The target was glycine cleavage system protein H from Rhodospirillales.

Target sequence: MVNTFDFPADRFYDAGRHMWFKEEAPGLFRVGITGLGAKTVGDLVAFMPKRVGGRAEAGRSIATVESGKWVGAVRVPFSGEVVEANEAPIDRPELINQDPFGQGWMVAILADDPDATRALLASGLAECGGP

Starting binder sequence: LPELWVDNAKDPEARRKAEEIAEQFGVELEYYESASYRLKDGRYIGIAAVFVRLPDGTIRAYAAEFEPDRPFDQ

Predicted starting complex, target first:
């Protein structure tokens, strides 16, 4: 009944949105959903990311996912430009369930304000164990 | 389409579930998240997750599904 999910230490999280964010270069954030998020949504049958060149806007969608049990938007808490979109899950949506932190990544976003974005994301799970 | 994630940590039912999870695993309830999801067939499921930071810095979540009495709202 209760499942255990680990969250790698090498990235930021927004637990309420089930998102992870990994800064791979200054201001460049790769994003995806967590293992808990992937389990929650169920086996994915469709993944539709925002196009390269599109805008990520805080609180708005950067991708749509569909499973047998529902369809929903994946939303980010910061703004920027989508500079890369993972085409592999378009063909094989199950990659997101199988490897959510690796091959299941969704988009890469060049943040409008990298310092503000880092500060925002650093507070995402800060209360777990507290500073 | 409806939001995939509906944060409802203020709901008393979600809090009670988080307390049960924390007690079951012997951890302090310092942070949790909860959501309810409307399934395509119209039913709702709830999910509660208690988050802890391990000594090595990794985060672990203990999560359980349950049937909420009603959909979570604000």
């Amino acid at each position: 009944m209760v499942n255990t999910f680990d969250f790698p230490a090498d990235r930021f999280y927004d637990a309420g949105r089930h998102m992870w964010f990994k800064e791979e270069a200054p201001g460049l954030f790769r994003v995806g959903i967590t293992g808990l998020g992937a389990k929650t949504v169920g086996d994915l049958v469709a993944f539709m990311p925002k196009r390269v060149g599109g805008r990520a806007e805080a609180g708005r969608s950067i991708a749509t996912v569909e499973s047998g049990k529902w369809v929903g938007a994946v939303r980010v808490p910061f703004s920027g430009e989508v500079v890369e979109a993972n085409e592999a899950p378009i063909d094989r949506p199950e990659l997101i369930n199988q490897d959510p932190f690796g091959q299941g990544w969704m988009v890469a976003i060049l943040a409008d304000d990298p310092d503000a974005t880092r500060a925002l994301l650093a507070s995402g799970l800060a209360e777990c164990g507290g500073p | 389409l409806p939001e995939l994630w509906v944060d409802n940590a203020k709901d008393p039912e979600a809090r009670r579930k988080a307390e049960e999870i924390a007690e079951q695993f012997g951890v302090e309830l310092e942070y949790y998240e909860s959501a309810s999801y409307r399934l395509k067939d119209g039913r709702y499921i709830g999910i509660a997750a208690v988050f802890v930071r391990l000594p090595d810095g990794t985060i672990r979540a203990y999560a359980a599904e349950f049937e909420p009495d009603r959909p979570f709202d604000q």

All structures and binding outcomes described here were computed, and none was measured.

## Trial 1: positions 53, 58 and 63

Three binder swaps were combined: arginine 53 to glutamine, threonine 58 to leucine and alanine 63 to tyrosine. The predicted interaction suffered, and the starting design remained the incumbent. Arg53 had hydrogen-bonded to the backbone of target Leu125 and Cys128, whereas the shorter glutamine held no lasting contact. Leu58 settled against target Asp6, and Tyr63 kept the backbone pairing with target Asn3 while reaching Thr4 and Lys39. The added packing may not have repaid the lost hydrogen bonds.

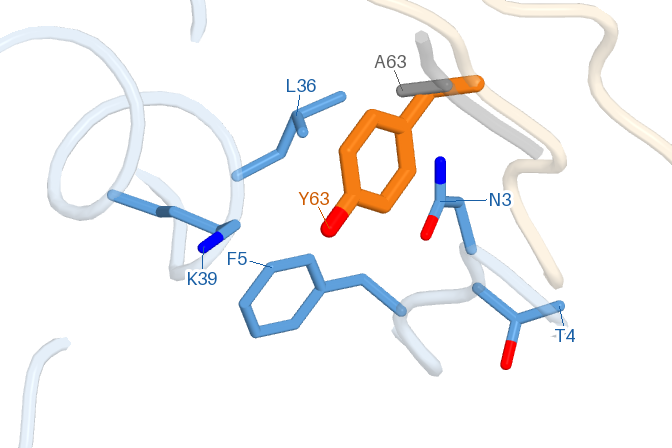
Alanine 63 to tyrosine, with the old side chain in gray, the new in orange and target Asn3, Thr4, Phe5, Leu36 and Lys39 in blue. These views use one predicted model apiece and draw its polar contacts as dashes; the text goes by what most predictions agree on, which may be fewer bonds.

## Trial 2: positions 30, 39 and 60

When glutamate 30 to serine, leucine 39 to asparagine and arginine 60 to tyrosine were introduced, the complex was predicted to be far weaker. The variant could not be placed reliably and was dropped. In the incumbent, Glu30 hydrogen-bonded to the backbone of target Gly129, Leu39 lay against target Lys69, and Arg60 formed a salt bridge with target Asp6. Neutral tyrosine could not supply that bridge, although no swap could be blamed individually.

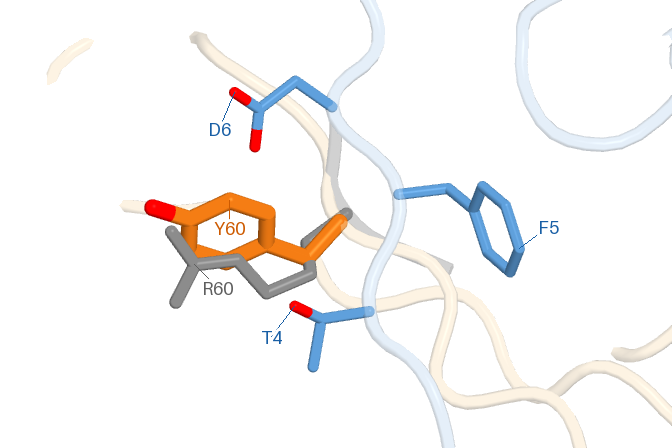
Arginine 60 to tyrosine, with target Thr4, Phe5 and Asp6.

## Trial 3: positions 24, 51 and 59

Swapping glutamine 24 to tyrosine, phenylalanine 51 to tryptophan and isoleucine 59 to threonine seemed to hurt predicted binding severely. No dependable complex emerged, and the incumbent stood. Binder Phe51 and Ile59 had both rested on target Phe7 and Leu125, while Gln24 only grazed target Val2. A bulkier ring combined with a smaller, polar side chain plausibly disrupted this hydrophobic cluster.

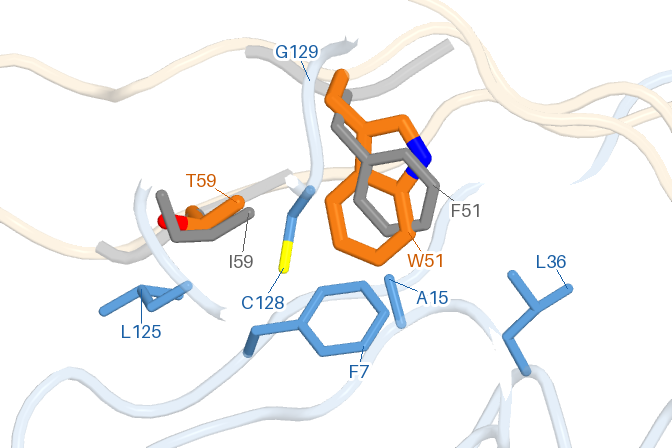
Phenylalanine 51 to tryptophan and isoleucine 59 to threonine, with target residues including Phe7, Ala15 and Leu125.

## Trial 4: position 31

The modelled interaction between the target and the tyrosine 31 to asparagine variant was essentially unaffected, and the swap was not kept. Tyr31 had covered target Ala15, Leu125, Glu127 and Cys128, of which asparagine retained only Cys128. Binder Phe51 also lost its contact with target Leu125. The tyrosine's broad packing therefore appeared dispensable.

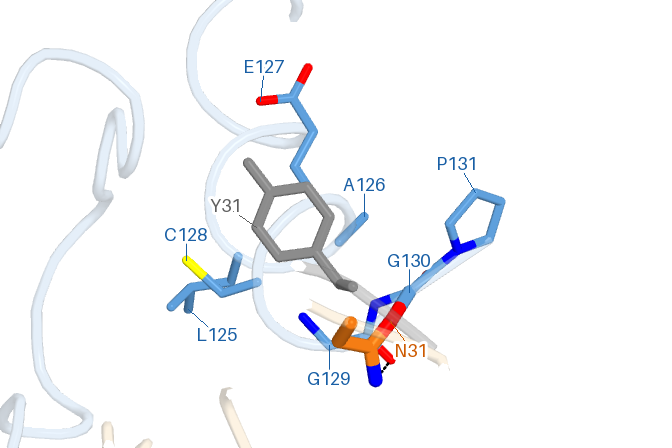
Tyrosine 31 to asparagine, beside target Leu125 through Pro131.

## Trial 5: position 64

When alanine 64 to valine was introduced, the predicted complex was tighter, and the variant became the incumbent. The contacts did not explain the gain: Ala64 had sat against target Val2, whereas Val64 only brushed Met1 and Val2. Valine's preference for β-strands may have steadied the binder's third strand, which paired with the target's N-terminal strand.

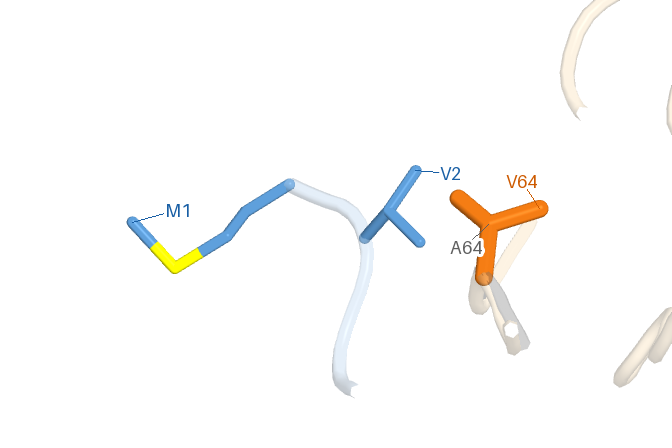
Alanine 64 to valine, with target Met1 and Val2.

## Trial 6: positions 37, 51 and 62

Together, tyrosine 37 to leucine, phenylalanine 51 to histidine and tyrosine 62 to aspartate appeared very damaging to computed binding. The variant had no reliable placement and was discarded. Tyr37 had contacted target Trp70 and hydrogen-bonded to the Thr40 backbone, Phe51 had covered target Phe7, Ala15 and Leu125, and Tyr62 had met target Thr4. The lost hydroxyl, a polar ring in the hydrophobic cluster and aspartate's poor strand propensity could each have contributed.

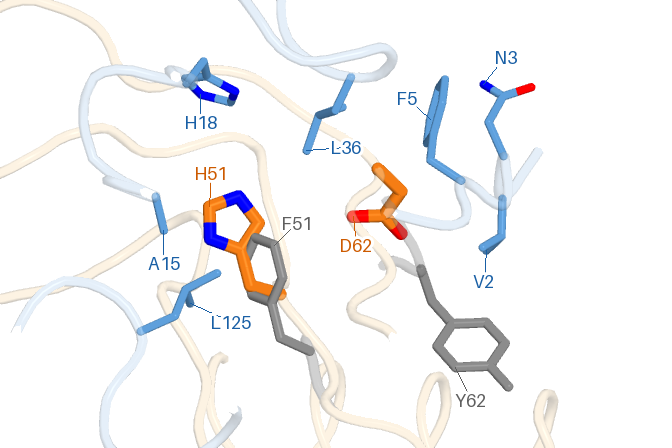
Tyrosine 62 to aspartate and phenylalanine 51 to histidine, overlaid on the earlier design's pose, with target residues including Val2, Phe5, Ala15 and Leu125.

## Trial 7: positions 33 and 63

With glutamate 33 to leucine and alanine 63 to aspartate, the predicted interaction suffered greatly, and the incumbent was retained. Leu33 kept contact with target Ala15 and exchanged Gly16 for Cys128. Asp63 preserved the backbone pairing with target Asn3 but put a carboxylate against hydrophobic Leu36, where shielding a charge from water was probably costly. The binder's N-terminal contacts also rearranged.

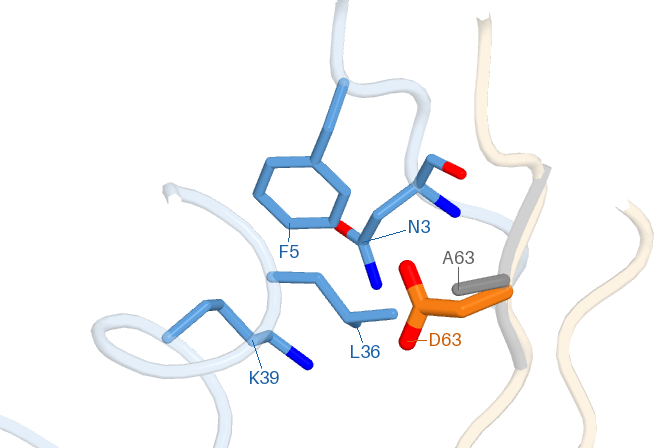
Alanine 63 to aspartate, with target Asn3, Phe5, Leu36 and Lys39.

## Trial 8: positions 28 and 33

When glutamate 28 to proline and glutamate 33 to leucine were introduced, the modelled complex was tighter, and both swaps were carried forward. Position 28 had no persistent target contact before or after, although proline may have stiffened its loop. Leu33 lost target Gly16 but gave Ala15 a nonpolar partner. Neither swap could be credited alone, but the result pointed to Asp63 as the likelier liability in trial 7.

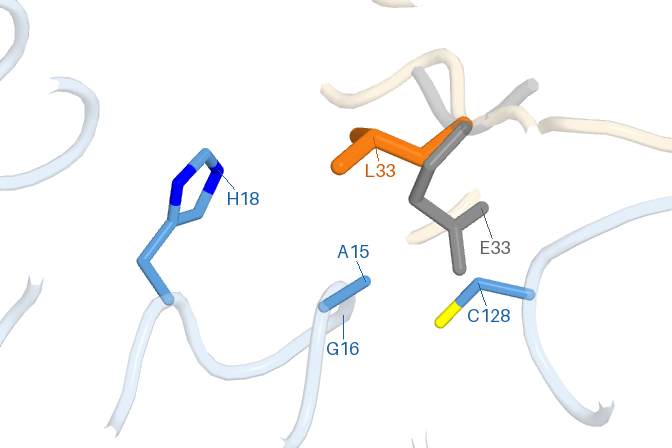
Glutamate 33 to leucine, with target Ala15, Gly16, His18 and Cys128.

## Trial 9: positions 32, 33 and 63

Swapping tyrosine 32 to glycine, leucine 33 to glycine and alanine 63 to threonine seemed to hurt predicted binding, and the set was rejected. The glycines gave up packing against target Gly129 and Ala15, respectively, while Thr63 kept alanine's contacts and added target Phe5. The binder shifted, its Leu1 replacing Trp5 against target His18 and Val41. Consecutive glycines may have loosened the entry to the binder's first strand.

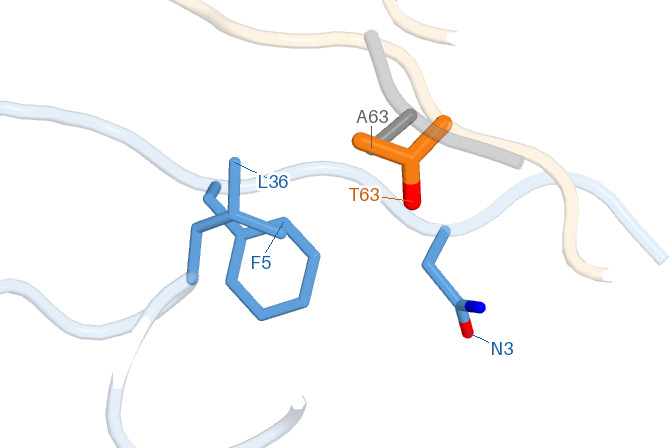
Alanine 63 to threonine, with target Asn3, Phe5 and Leu36.

## Trial 10: position 4

The computed interaction between the target and the leucine 4 to glutamine variant was about unchanged, so the incumbent stayed. Leu4 had leaned on target Val41 and Trp70, whereas glutamine only skimmed Trp70. A salt bridge appeared between binder Glu65 and target Lys69. Either it offset the loss, or the leucine's packing mattered little.

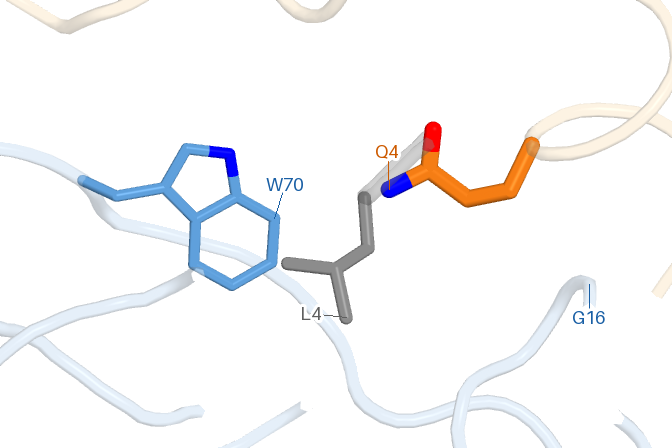
Leucine 4 to glutamine, with the old binder overlaid on the new pose, near target Gly16 and Trp70.

## Trial 11: positions 4, 40 and 60

When leucine 4 to tyrosine, lysine 40 to aspartate and arginine 60 to tyrosine were introduced, the predicted complex was far weaker. Its geometry was uncertain, and the variant was dropped. Leu4 had contacted target Val41 and Trp70. Lys40 had nestled along target Glu66 through Val71, forming a salt bridge with Glu66 and hydrogen bonds to the Ser67 and Lys69 backbones. Aspartate probably repelled Glu66, while Tyr60 again removed the charged partner of target Asp6.

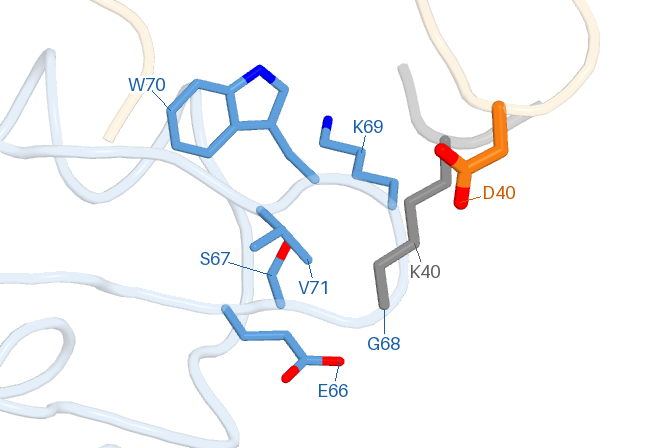
Lysine 40 to aspartate, overlaid on the earlier design's pose, beside target Glu66 through Val71.

## Trial 12: positions 1, 61 and 64

The combination of leucine 1 to phenylalanine, alanine 61 to arginine and valine 64 to proline appeared to impair modelled binding greatly. It yielded no trustworthy complex and was not kept. Leu1 had contacted target Thr64 and Arg75, and Ala61 had paired with the target Phe5 backbone while facing Phe7. Arginine may have been too large there, and proline may have distorted the same binder strand.

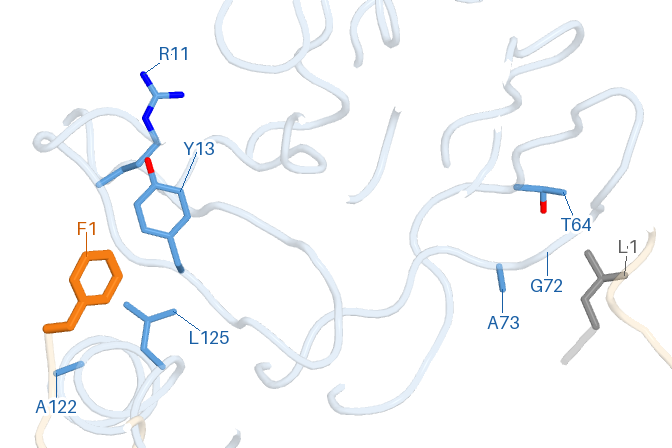
Leucine 1 to phenylalanine, overlaid on the earlier design's pose, with target residues including Thr64, Gly72 and Ala73.

## Trial 13: positions 24, 31 and 66

With glutamine 24 to arginine, tyrosine 31 to lysine and phenylalanine 66 to tryptophan, the predicted interaction benefited, and all three entered the incumbent. Lys31 kept contact with target Ala126 and exchanged Leu125 for Cys128. Position 24 still only grazed target Val2, and position 66 still lacked a stable contact. These changes offered no clear explanation, though added positive charge may have suited the acidic target.

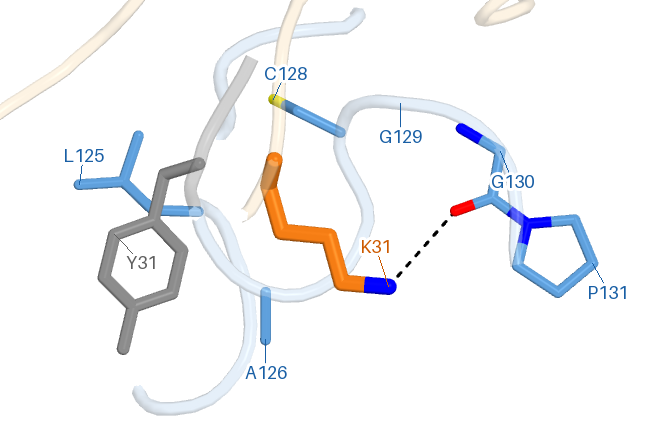
Tyrosine 31 to lysine, with target Leu125, Ala126 and Cys128 through Pro131.

## Trial 14: position 53

When arginine 53 to leucine was introduced, the computed complex was weaker, and arginine was retained. Arg53 had only lightly touched target Leu125 in this incumbent, and leucine made no lasting contact, so the visible loss was small. Its earlier backbone hydrogen bonds and the glutamine variant of trial 1 suggested that arginine's reach or charge was useful here.

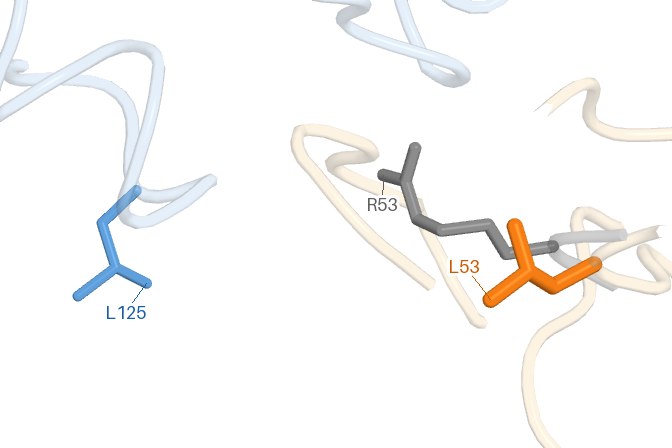
Arginine 53 to leucine, with target Leu125.

## Trial 15: position 2

Swapping proline 2 to leucine seemed not to matter for predicted binding, and the incumbent stood. Pro2 had made glancing contact with target Val71, Gly72 and Ala73, and leucine held none, consistent with a peripheral loop position that contributed little.

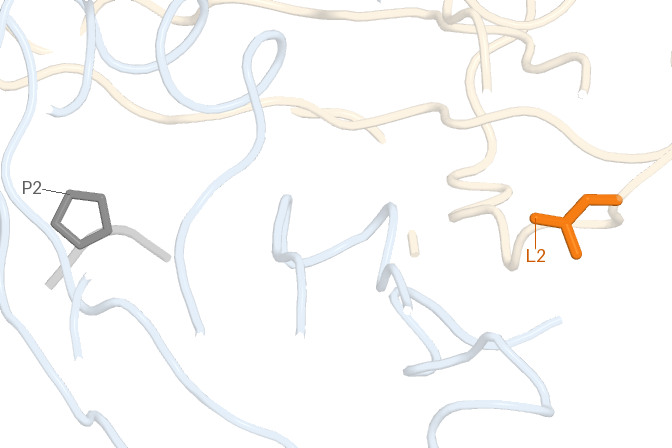
Proline 2 to leucine, with the old binder overlaid on the new pose and no target residue near enough to draw.

## Trial 16: position 65

The predicted interaction between the target and the glutamate 65 to lysine variant suffered, and the swap was rejected. Glu65 had formed a salt bridge with target Lys69, whereas lysine merely brushed target Met1. New hydrogen bonds from binder Asn8 and Tyr32 to the target's C-terminal backbone apparently did not compensate. Local charge pairing seemed to outweigh any general benefit of positive charge.

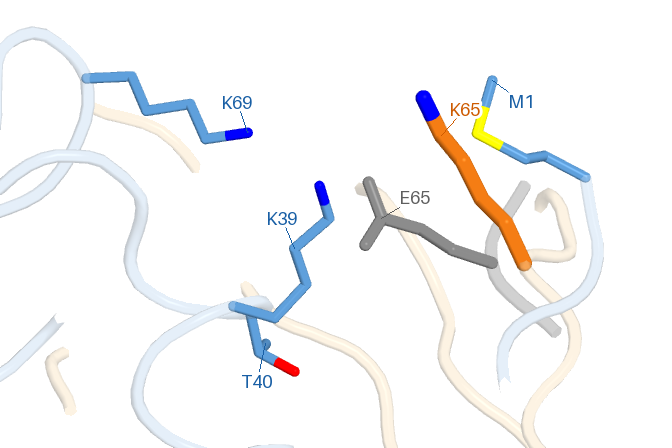
Glutamate 65 to lysine, with target Met1, Lys39, Thr40 and Lys69.

## Trial 17: positions 24 and 31

When arginine 24 to glutamine and lysine 31 to proline were introduced, the modelled complex was about as tight as before, and neither swap was adopted. Position 24 remained marginal to target Val2, and Pro31 kept target Cys128 while exchanging Ala126 for Glu127. Neither positive charge from trial 13 therefore appeared essential, leaving Trp66 or the removal of Tyr31 as possible sources of that gain.

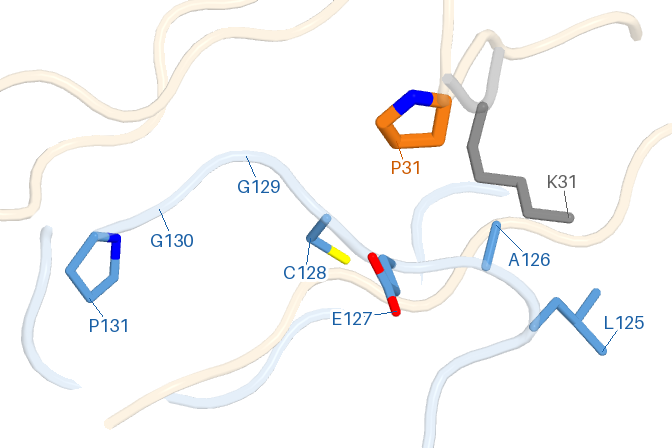
Lysine 31 to proline, beside target Leu125 through Pro131.

## Final design and target preferences

The best design was that of trial 13, predicted to bind far better than the start. It carried glutamine 24 to arginine, glutamate 28 to proline, tyrosine 31 to lysine, glutamate 33 to leucine, alanine 64 to valine and phenylalanine 66 to tryptophan.

Final binder sequence: LPELWVDNAKDPEARRKAEEIAERFGVPLEKYLSASYRLKDGRYIGIAAVFVRLPDGTIRAYAVEWEPDRPFDQ

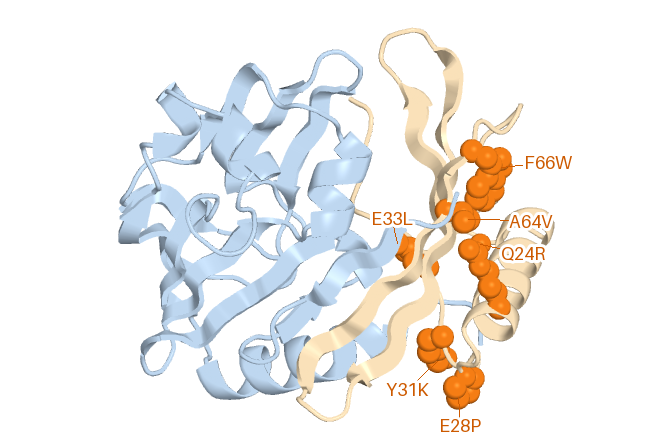
The final complex, with the target in pale blue, the binder in pale orange and side chains differing from the start as orange spheres.

The predictions favored a binder strand whose Ile59, Ala61 and Ala63 paired with the backbone of target Phe7, Phe5 and Asn3, with hydrophobic Phe51 and Ile59 covering target Phe7 and Leu125. Around this core they favored complementary charges, with binder Lys40 against target Glu66, Arg60 against Asp6 and Glu65 against Lys69, as well as arginine at binder position 53. Gains came at the margins, from strand-forming valine at 64 and from combinations that included proline at 28 and leucine at 33. Binder positions 2, 4 and 31 tolerated change.

The predictions disfavored reversing the charge at binder position 65 or replacing Arg53 with leucine, each shown by a single swap. On the less specific evidence of combined swaps, they also disfavored removing the positive charges at 40 and 60, placing polar residues at 51 and 59 or a larger ring at 51, and putting larger or charged side chains at 61 and 63. The same held for replacing the tyrosines at 37 and 62, for glycines at 32 and 33, and for proline within the pairing strand.